The target is a rhodanese-related sulfurtransferase.

Target sequence: MDGEIGHEELEAILENGTDARVVDIRSPGAYERGHIPGSENVPLQQLVDDIEQFAGAERVVTVCPHGKSSVQAARLIASYEEFSGRAESFGPGLSAWDGPIESGRGEAETAGEGAGAPADEGPDAPF

Starting nanobody, numbered sequentially along its chain: QVQLVESGGGLVQAGGSLRLSCAASGSISDDDIGGWYRQAPGKQRELVATIIPEDTTYYADSVKGRFTISRDNAKNTVYLQMNSLKPEDTAVYYCRHIAFLGPEVYDYWGQGTQVTVSS

This is the structural model for those sequences.
């Protein structure tokens, strides 16, 4: 793998990196409750079996809650024989992300009077 | 280099339980990815359960609530506890282990163990 990146580089990718894929390896539910805008959801267990989707990709940045499992995901992508791009992980993780967050399209949270808050603080939910 | 050996398969009555073990000949780590797959006659091999870093687990819908994956790194072993077994669970079960060793990534498979659930 090509290393870990921090907040500044990930922010630059999100603003300018149309040829980079930001891959959120959490569960679909965690992704839908809050994720980095423009990221795609490829849960790690699915990524293991669908590694060929990264053939010919130029740059992939993996993201998870704490920056641990995303290292393994990036290493797995970098080990794929048909991948010759850059595979990096977001080291701080979603729990430390202070940039924009977007919810999934089908998620409808009603803000009724005294309605309960979301179960978690969003992107640090477990896989 | 690393070999995975499954054990604990066999014949069991519907409603019964089995515990599969996958012993690795080398060290395994919390950073590794462990998994169980199964293949029934005439079907494609399917993912049953996965354990990933931080002991996070995932299960196929068909086994959720009945099967539990776990690992014991001190014994270099990944387990699949199978409860409330059904005839539909009859298959050869394969363990898979993705090891992250230094700069290298290795993808290992076991030879498989037969599980037969009779009605």
């Amino acid at each position: 793998m090509d290393g870990e990146i921090g907040h500044e580089e990930l922010e630059a990718i999100l603003e300018n990196g149309t040829d980079a894929r930001v891959v959120d390896i959490r569960s679909p539910g965690a992704y839908e409750r809050g994720h980095i805008p423009g990221s795609e959801n490829v849960p790690l267990q699915q990524l293991v079996d669908d590694i060929e989707q990264f053939a010919g990709a130029e740059r992939v940045v993996t993201v998870c809650p704490h920056g641990k499992s995303s290292v393994q995901a990036a290493r797995l992508i970098a080990s794929y024989e048909e991948f010759s791009g850059r595979a990096e992980s977001f080291g701080p993780g979603l729990s430390a992300w202070d940039g924009p967050i977007e919810s999934g399209r089908g998620e409808a949270e009603t803000a009724g009077e005294g309605a309960g808050a979301p179960a978690d603080e969003g992107p640090d939910a477990p896989f | 280099q690393v070999q995975l050996v499954e054990s604990g398969g066999g014949l069991v009555q519907a409603g019964g339980s089995l515990r599969l073990s996958c012993a690795a000949s080398g060290s395994i780590s919390d950073d590794d990815i462990g998994g169980w797959y199964r293949q029934a006659p005439g079907k494609q091999r399917e993912l049953v359960a996965t354990i990933i870093p931080e002991d996070t687990t995932y299960y196929a819908d068909s086994v959720k609530g009945r099967f539990t994956i776990s690992r014991d790194n001190a014994k270099n072993t990944v387990y699949l506890q199978m409860n409330s077994l059904k005839p539909e669970d009859t298959a050869v079960y394969y363990c898979r282990h993705i090891a992250f060793l230094g700069p290298e990534v290795y993808d290992y498979w076991g030879q498989g163990t037969q599980v037969t659930v009779s009605s």

All structures and outcomes described here are a structural model's predictions, plausible but untested by experiment.

## Variant 1

In the binder's CDR3, Ile98 rests against target Val48 and Leu76, and Phe100 against target Gln72 and Arg75. What does I98T+F100N do?

The calculation strongly disfavors it, so the starting design remains the template, the design on which changes are made. The model finds no reliable placement for the variant. Smaller, polar side chains probably cover this partly hydrophobic surface poorly.

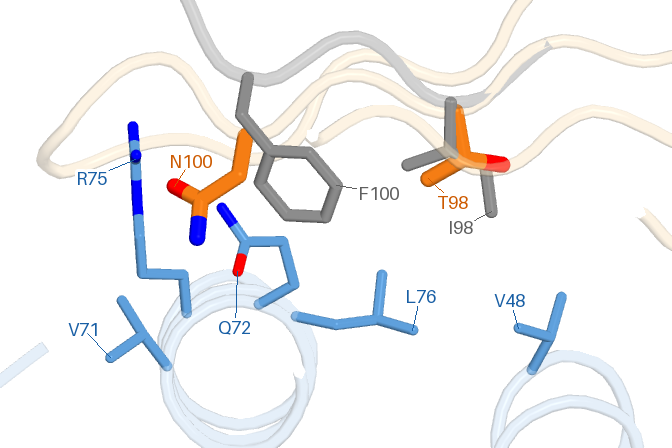
I98T+F100N laid onto the template's pose near target Val48, Gln72, Arg75 and Leu76, with old side chains gray, new ones orange and target residues blue. Each close-up shows one of several predicted models, with close polar atoms joined by dashes; the text goes by what most predictions agree on, which may be fewer bonds.

## Variant 2

Binder Thr50 in CDR2 touches target Gln45, while Val105 in CDR3 meets target Arg75 and Ser79. How does T50F+V105W fare?

By the model, it is far less likely to bind. Phe50 adds target Val48, and Trp105 trades target Arg75 for Leu76 and hydrogen-bonds to Ser79. However, binder Ile33 and Ile98 lose target Val48 and Leu76 respectively, so the rings may displace existing packing.

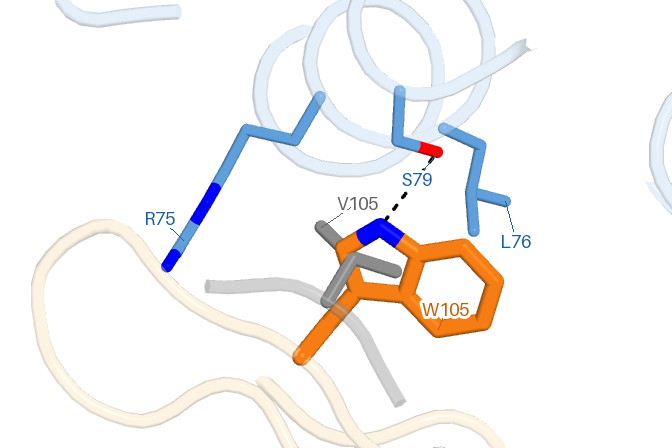
V105W beside target Arg75, Leu76 and Ser79.

## Variant 3

Tyr58 in CDR2 lies against target Gln45 and Phe127, and the backbone of Glu104 in CDR3 hydrogen-bonds to target Arg75. What follows from Y58R+E104S?

Predicted binding becomes much less likely. Arg58 hydrogen-bonds to target Gln45 but leaves Phe127, while Ser104 keeps the backbone bond. Losing aromatic packing, or a negative charge near the target's arginine, could be responsible.

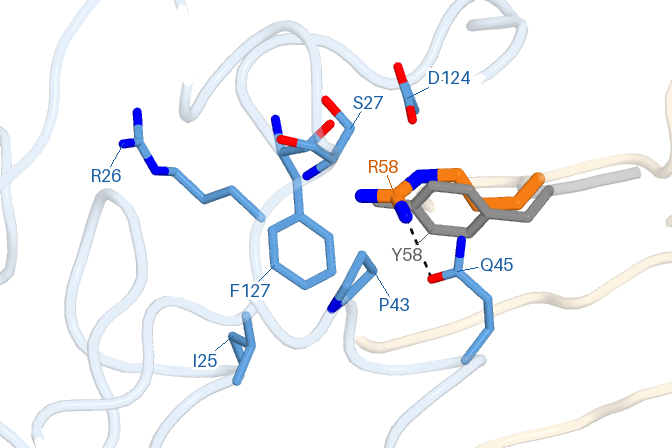
Y58R with nearby target residues, including Gln45 and Phe127.

## Variant 4

Thr56 in CDR2 has no steady partner, whereas Tyr58 touches target Gln45 and Phe127. What if T56Y+Y58I relocates the tyrosine?

The calculation favors this variant, which becomes the template. Tyr56 meets target Pro126 and Phe127, and Ile58 retains Phe127. Binder Tyr37 and Thr50 gain hydrogen bonds to target Gln45, as does the backbone of binder Asp31 to target Gln72, although binder Ile33 loses its packing. Aromatic rings sit well against proline and phenylalanine, so fuller coverage of this target loop plausibly helps.

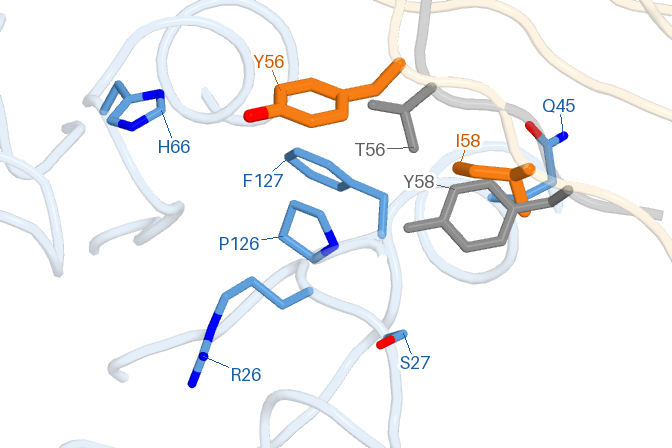
T56Y+Y58I near target Gln45, His66, Pro126 and Phe127.

## Variant 5

Binder Thr50 now hydrogen-bonds to target Gln45, and Pro103 in CDR3 only grazes target Arg75. What comes of T50Y+P103Y?

The variant is more likely to bind, by the model, and both changes enter the template. Tyr50 lies across target Gln45 and Val48, while Tyr103 stays marginal. Binder Tyr37 loses its bond to target Gln45, and binder Ile98 its contact with target Leu76. The added packing at 50 may help, but neither change is tested alone.

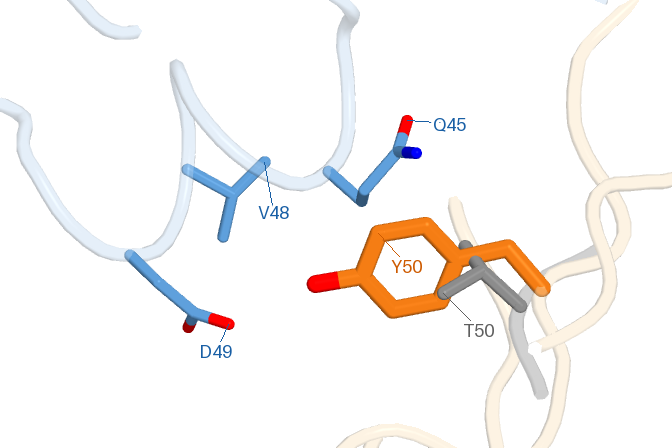
T50Y beside target Gln45, Val48 and Asp49.

## Variant 6

In CDR3, Arg96 forms a salt bridge with target Asp49, and Phe100 covers target Gln72, Arg75 and Leu76. How does R96M+F100T compare with the template?

It is heavily disfavored by the calculation, and no dependable bound arrangement emerges. Methionine cannot pair with aspartate's charge, and threonine spans less surface than phenylalanine, so either loss could matter.

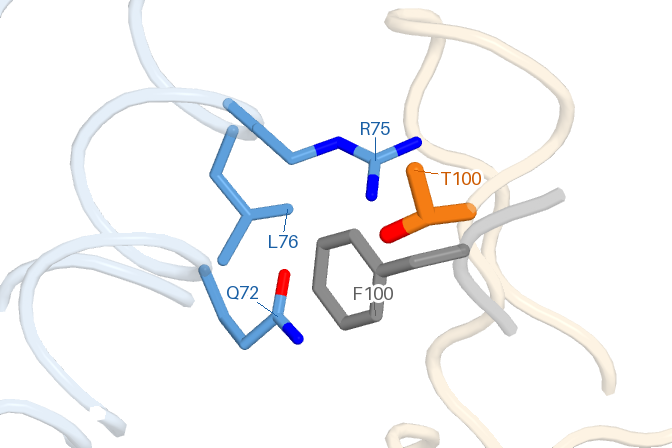
F100T overlaid on the template's pose by target Gln72, Arg75 and Leu76.

## Variant 7

In CDR2, Tyr50 contacts target Gln45 and Val48, and Pro53 contacts target Lys68 and Ser69. What happens with Y50F+P53V?

The model rates it less likely to bind. Phe50 keeps the same partners and Val53 adds target Gln72. Binder Glu54 abandons target His66 and forms a salt bridge with Lys68, while binder Ile98 loses target Val48. Proline's rigidity may help position the loop, though the missing tyrosine hydroxyl could also count.

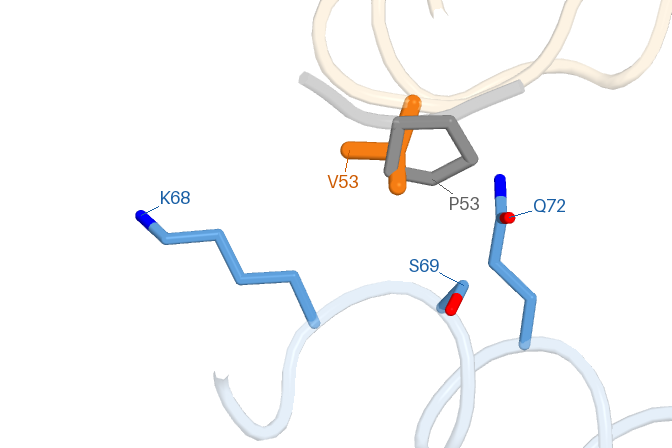
P53V next to target Lys68, Ser69 and Gln72.

## Variant 8

Glu54 in CDR2 hydrogen-bonds to target His66 and touches Lys68, while binder Arg96 pairs with target Asp49. What is the effect of E54T+R96E?

Binding is far less likely, by the model, which cannot settle on a pose. Glu96 would face a like charge on the target, and Thr54 may be too short to reach the histidine.

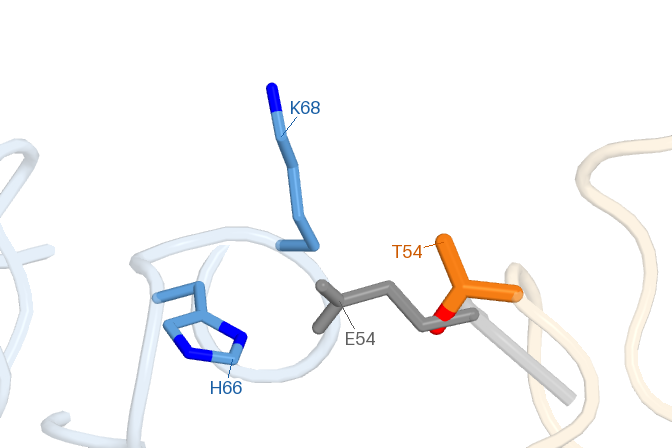
E54T superimposed on the template's pose near target His66 and Lys68.

## Variant 9

Asp31 in CDR1 bonds through its backbone to target Gln72, and binder Ile98 touches target Val48. Where does D31N+I98L lead?

The calculation has no real preference, so the template stays. Asn31 keeps the bond, Leu98 reaches target Val48 and Leu76, and binder Glu104 regains its backbone bond to target Arg75. Leucine seems an adequate hydrophobic substitute, and extra contacts need not mean a better design.

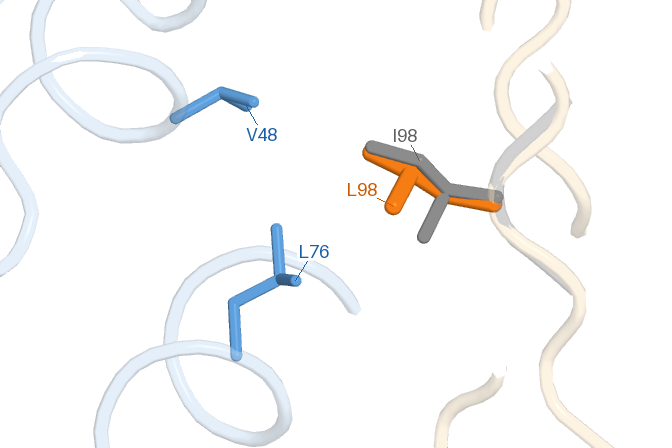
I98L with target Val48 and Leu76.

## Variant 10

Binder Pro53 sits against target Lys68 and Ser69, and binder Tyr56 against target Pro126 and Phe127. How does the model respond to P53F+Y56I?

It finds the variant much less likely to bind. Phe53 retains only target Lys68, Ile56 only target Phe127, and binder Glu54 loses its hold on target His66 and Lys68. CDR2 appears to fit less well against both target loops.

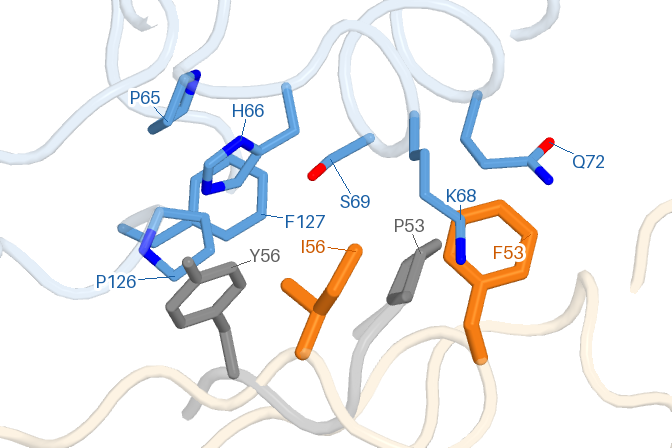
P53F+Y56I among target His66, Lys68, Ser69, Pro126 and Phe127.

## Variant 11

Binder Tyr50 spans target Gln45 and Val48, while Leu101 in CDR3 merely brushes target Arg75. What does Y50Q+L101Y bring?

This pair is strongly disfavored by the calculation. Gln50 keeps only target Gln45, Tyr101 has no stable partner, and binder Ile98 picks up target Leu76. Flexible, polar glutamine may suit the site poorly, but the contacts do not clearly explain so large a drop.

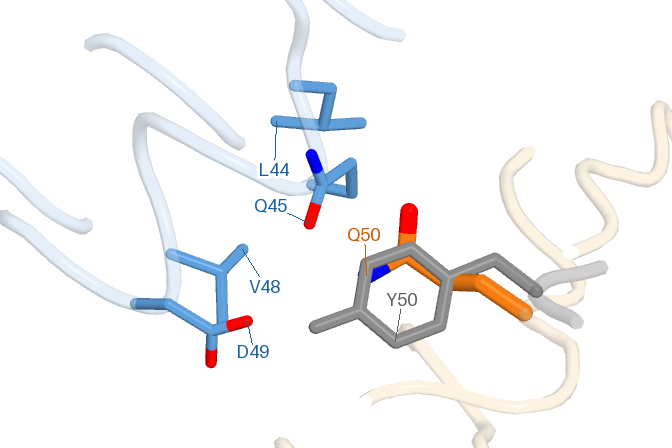
Y50Q near target Leu44, Gln45, Val48 and Asp49.

## Variant 12

Binder Asp31 offers its backbone to target Gln72, and binder Tyr103 hardly reaches target Arg75. How does D31A+Y103L turn out?

By the model, it is about as likely to bind as the template, which is kept. Both new residues preserve those relationships. Binder Glu104 gains a backbone bond to target Arg75, while binder Ile58 leaves target Gln45. Neither replaced side chain appears essential.

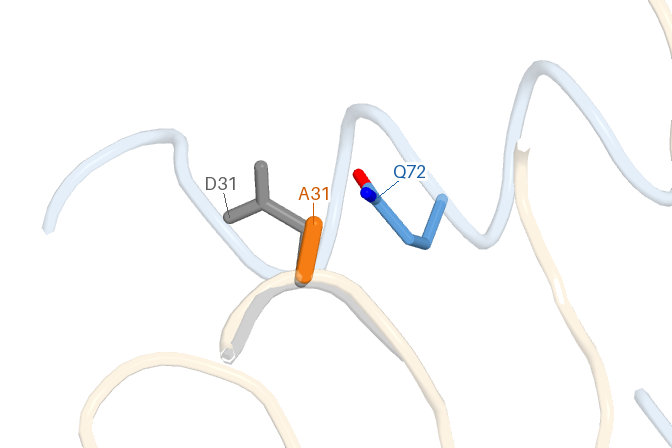
D31A beside target Gln72.

## Variant 13

Ile52 in CDR2 nestles against target Leu44 and Phe127, and binder Val105 against target Arg75 and Ser79. What results from I52Y+V105H?

The computed likelihood of binding falls sharply, leaving no trustworthy complex to inspect. Tyrosine may crowd the hydrophobic site at 52, or a ring may fit poorly at 105, which would also agree with variant 2.

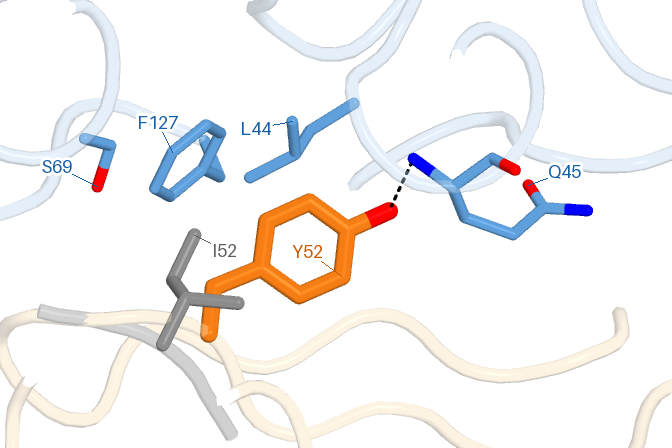
I52Y placed on the template's pose among target Leu44, Gln45, Ser69 and Phe127.

## Variant 14

Gly34 in CDR1 makes no lasting contact, and binder Tyr50 covers target Gln45 and Val48. What happens when G34N+Y50T brings back the original threonine?

The calculation rates the two designs about equally, and the template stands. Asn34 finds no steady partner, while Thr50 and binder Tyr37 hydrogen-bond to target Gln45. Among other shifts, binder Ile98 moves from target Val48 to Leu76. Hydrogen bonds may compensate for the ring's packing, which cautions against crediting Tyr50 alone for variant 5.

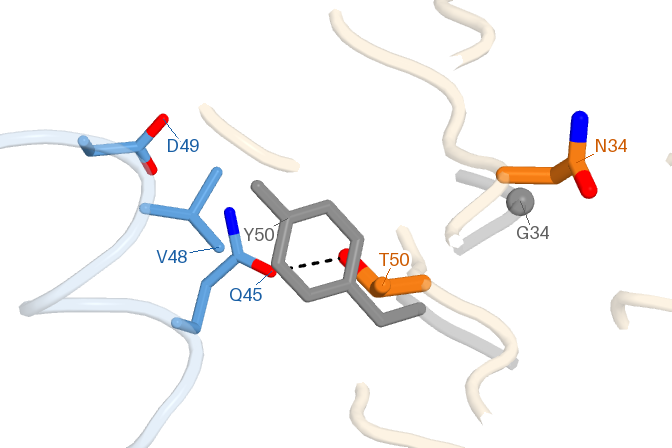
G34N+Y50T with target Gln45, Val48 and Asp49.

## Variant 15

The backbone of binder Asp31 bonds to target Gln72, and binder Leu101 skims target Arg75. How does D31E+L101F perform?

The predicted chance of binding is essentially unchanged, and neither change is carried forward. Glu31 keeps the backbone bond and Phe101 has no consistent contact, suggesting that these side chains contribute little.

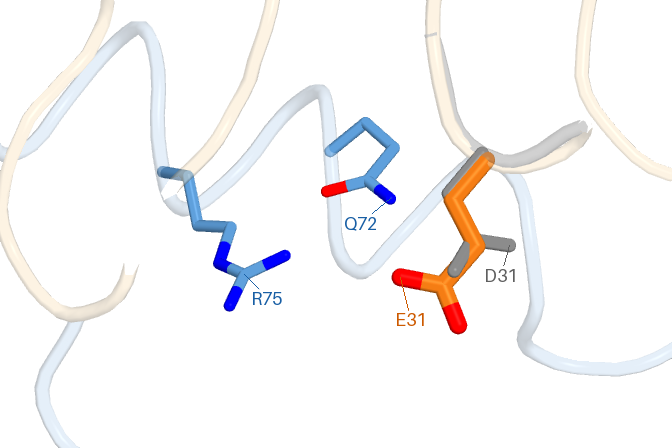
D31E near target Gln72 and Arg75.

## Variant 16

Binder Ile52 touches target Leu44 and Phe127, and binder Tyr56 touches target Pro126 and Phe127. What does the calculation make of I52T+Y56S?

It disfavors the pair by a wide margin. Thr52 holds only target Leu44, and Ser56 disengages. Binder Pro53 gains target Gln72, but binder Glu54 loses its bond to target His66, and binder Phe100 leaves target Leu76. The small polar replacements probably leave the target's Phe127 poorly covered.

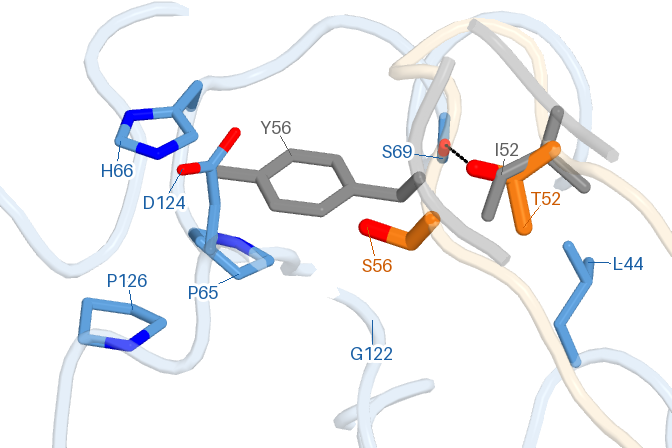
I52T+Y56S with target residues including Leu44, His66 and Pro126.

## Variant 17

Binder Tyr56 meets target Pro126 and Phe127, while binder Ile58 meets target Leu44, Gln45 and Phe127. What if Y56T+I58Y restores the starting pair?

The variant is far less likely to bind, by the model. Thr56 touches only target Phe127 and Tyr58 only target Gln45, although binder Pro53 adds target Gln72. As in variant 4, tyrosine at 56 with isoleucine at 58 seems to fit this hydrophobic surface better.

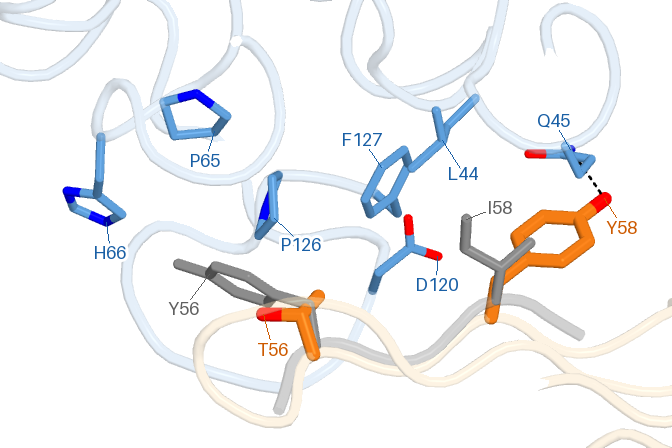
Y56T+I58Y near target Leu44, Gln45, Pro126 and Phe127.

## What the predictions favor

The best design is variant 5, carrying T50Y+T56Y+Y58I+P103Y. Its interface is confidently modelled, and it is predicted to be far more likely to bind than the start.

Final sequence: QVQLVESGGGLVQAGGSLRLSCAASGSISDDDIGGWYRQAPGKQRELVAYIIPEDYTIYADSVKGRFTISRDNAKNTVYLQMNSLKPEDTAVYYCRHIAFLGYEVYDYWGQGTQVTVSS

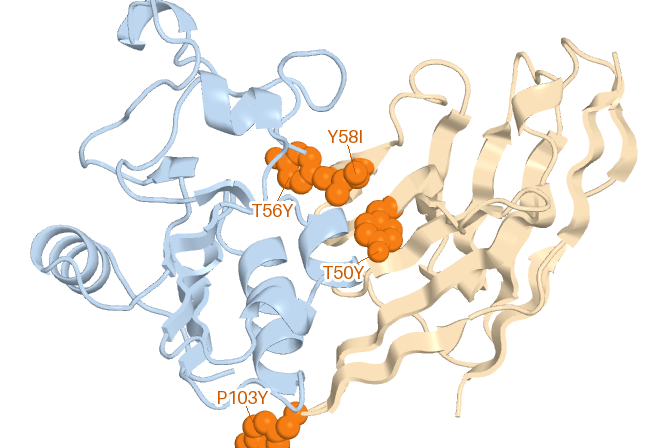
The whole final complex, with the target pale blue, the binder pale orange and the side chains of T50Y+T56Y+Y58I+P103Y as orange spheres.

The predictions favor hydrophobic coverage of target Leu44, Pro126 and Phe127, supplied by binder tyrosine at 56 and isoleucines at 52 and 58. They also favor keeping binder Pro53 and Glu54 against target His66, Lys68 and Ser69. At binder position 50, facing target Gln45, both a packing tyrosine and a hydrogen-bonding threonine appear workable.

In CDR3, the favored designs keep positively charged Arg96 opposite target Asp49, which framework Tyr37 also engages. They have isoleucine or leucine at 98 near target Val48 and Leu76, with aromatic Phe100 and compact Val105 along the helix bearing target Arg75. Binder positions 31 and 103 tolerate the substitutions tried.

The calculation disfavors variants that remove binder Arg96, Pro53 or Tyr56, put small polar residues at 52, 98 or 100, add rings at 52 or 105, or carry phenylalanine or glutamine at 50. Because all changes come in pairs, each of these single-position preferences remains an inference.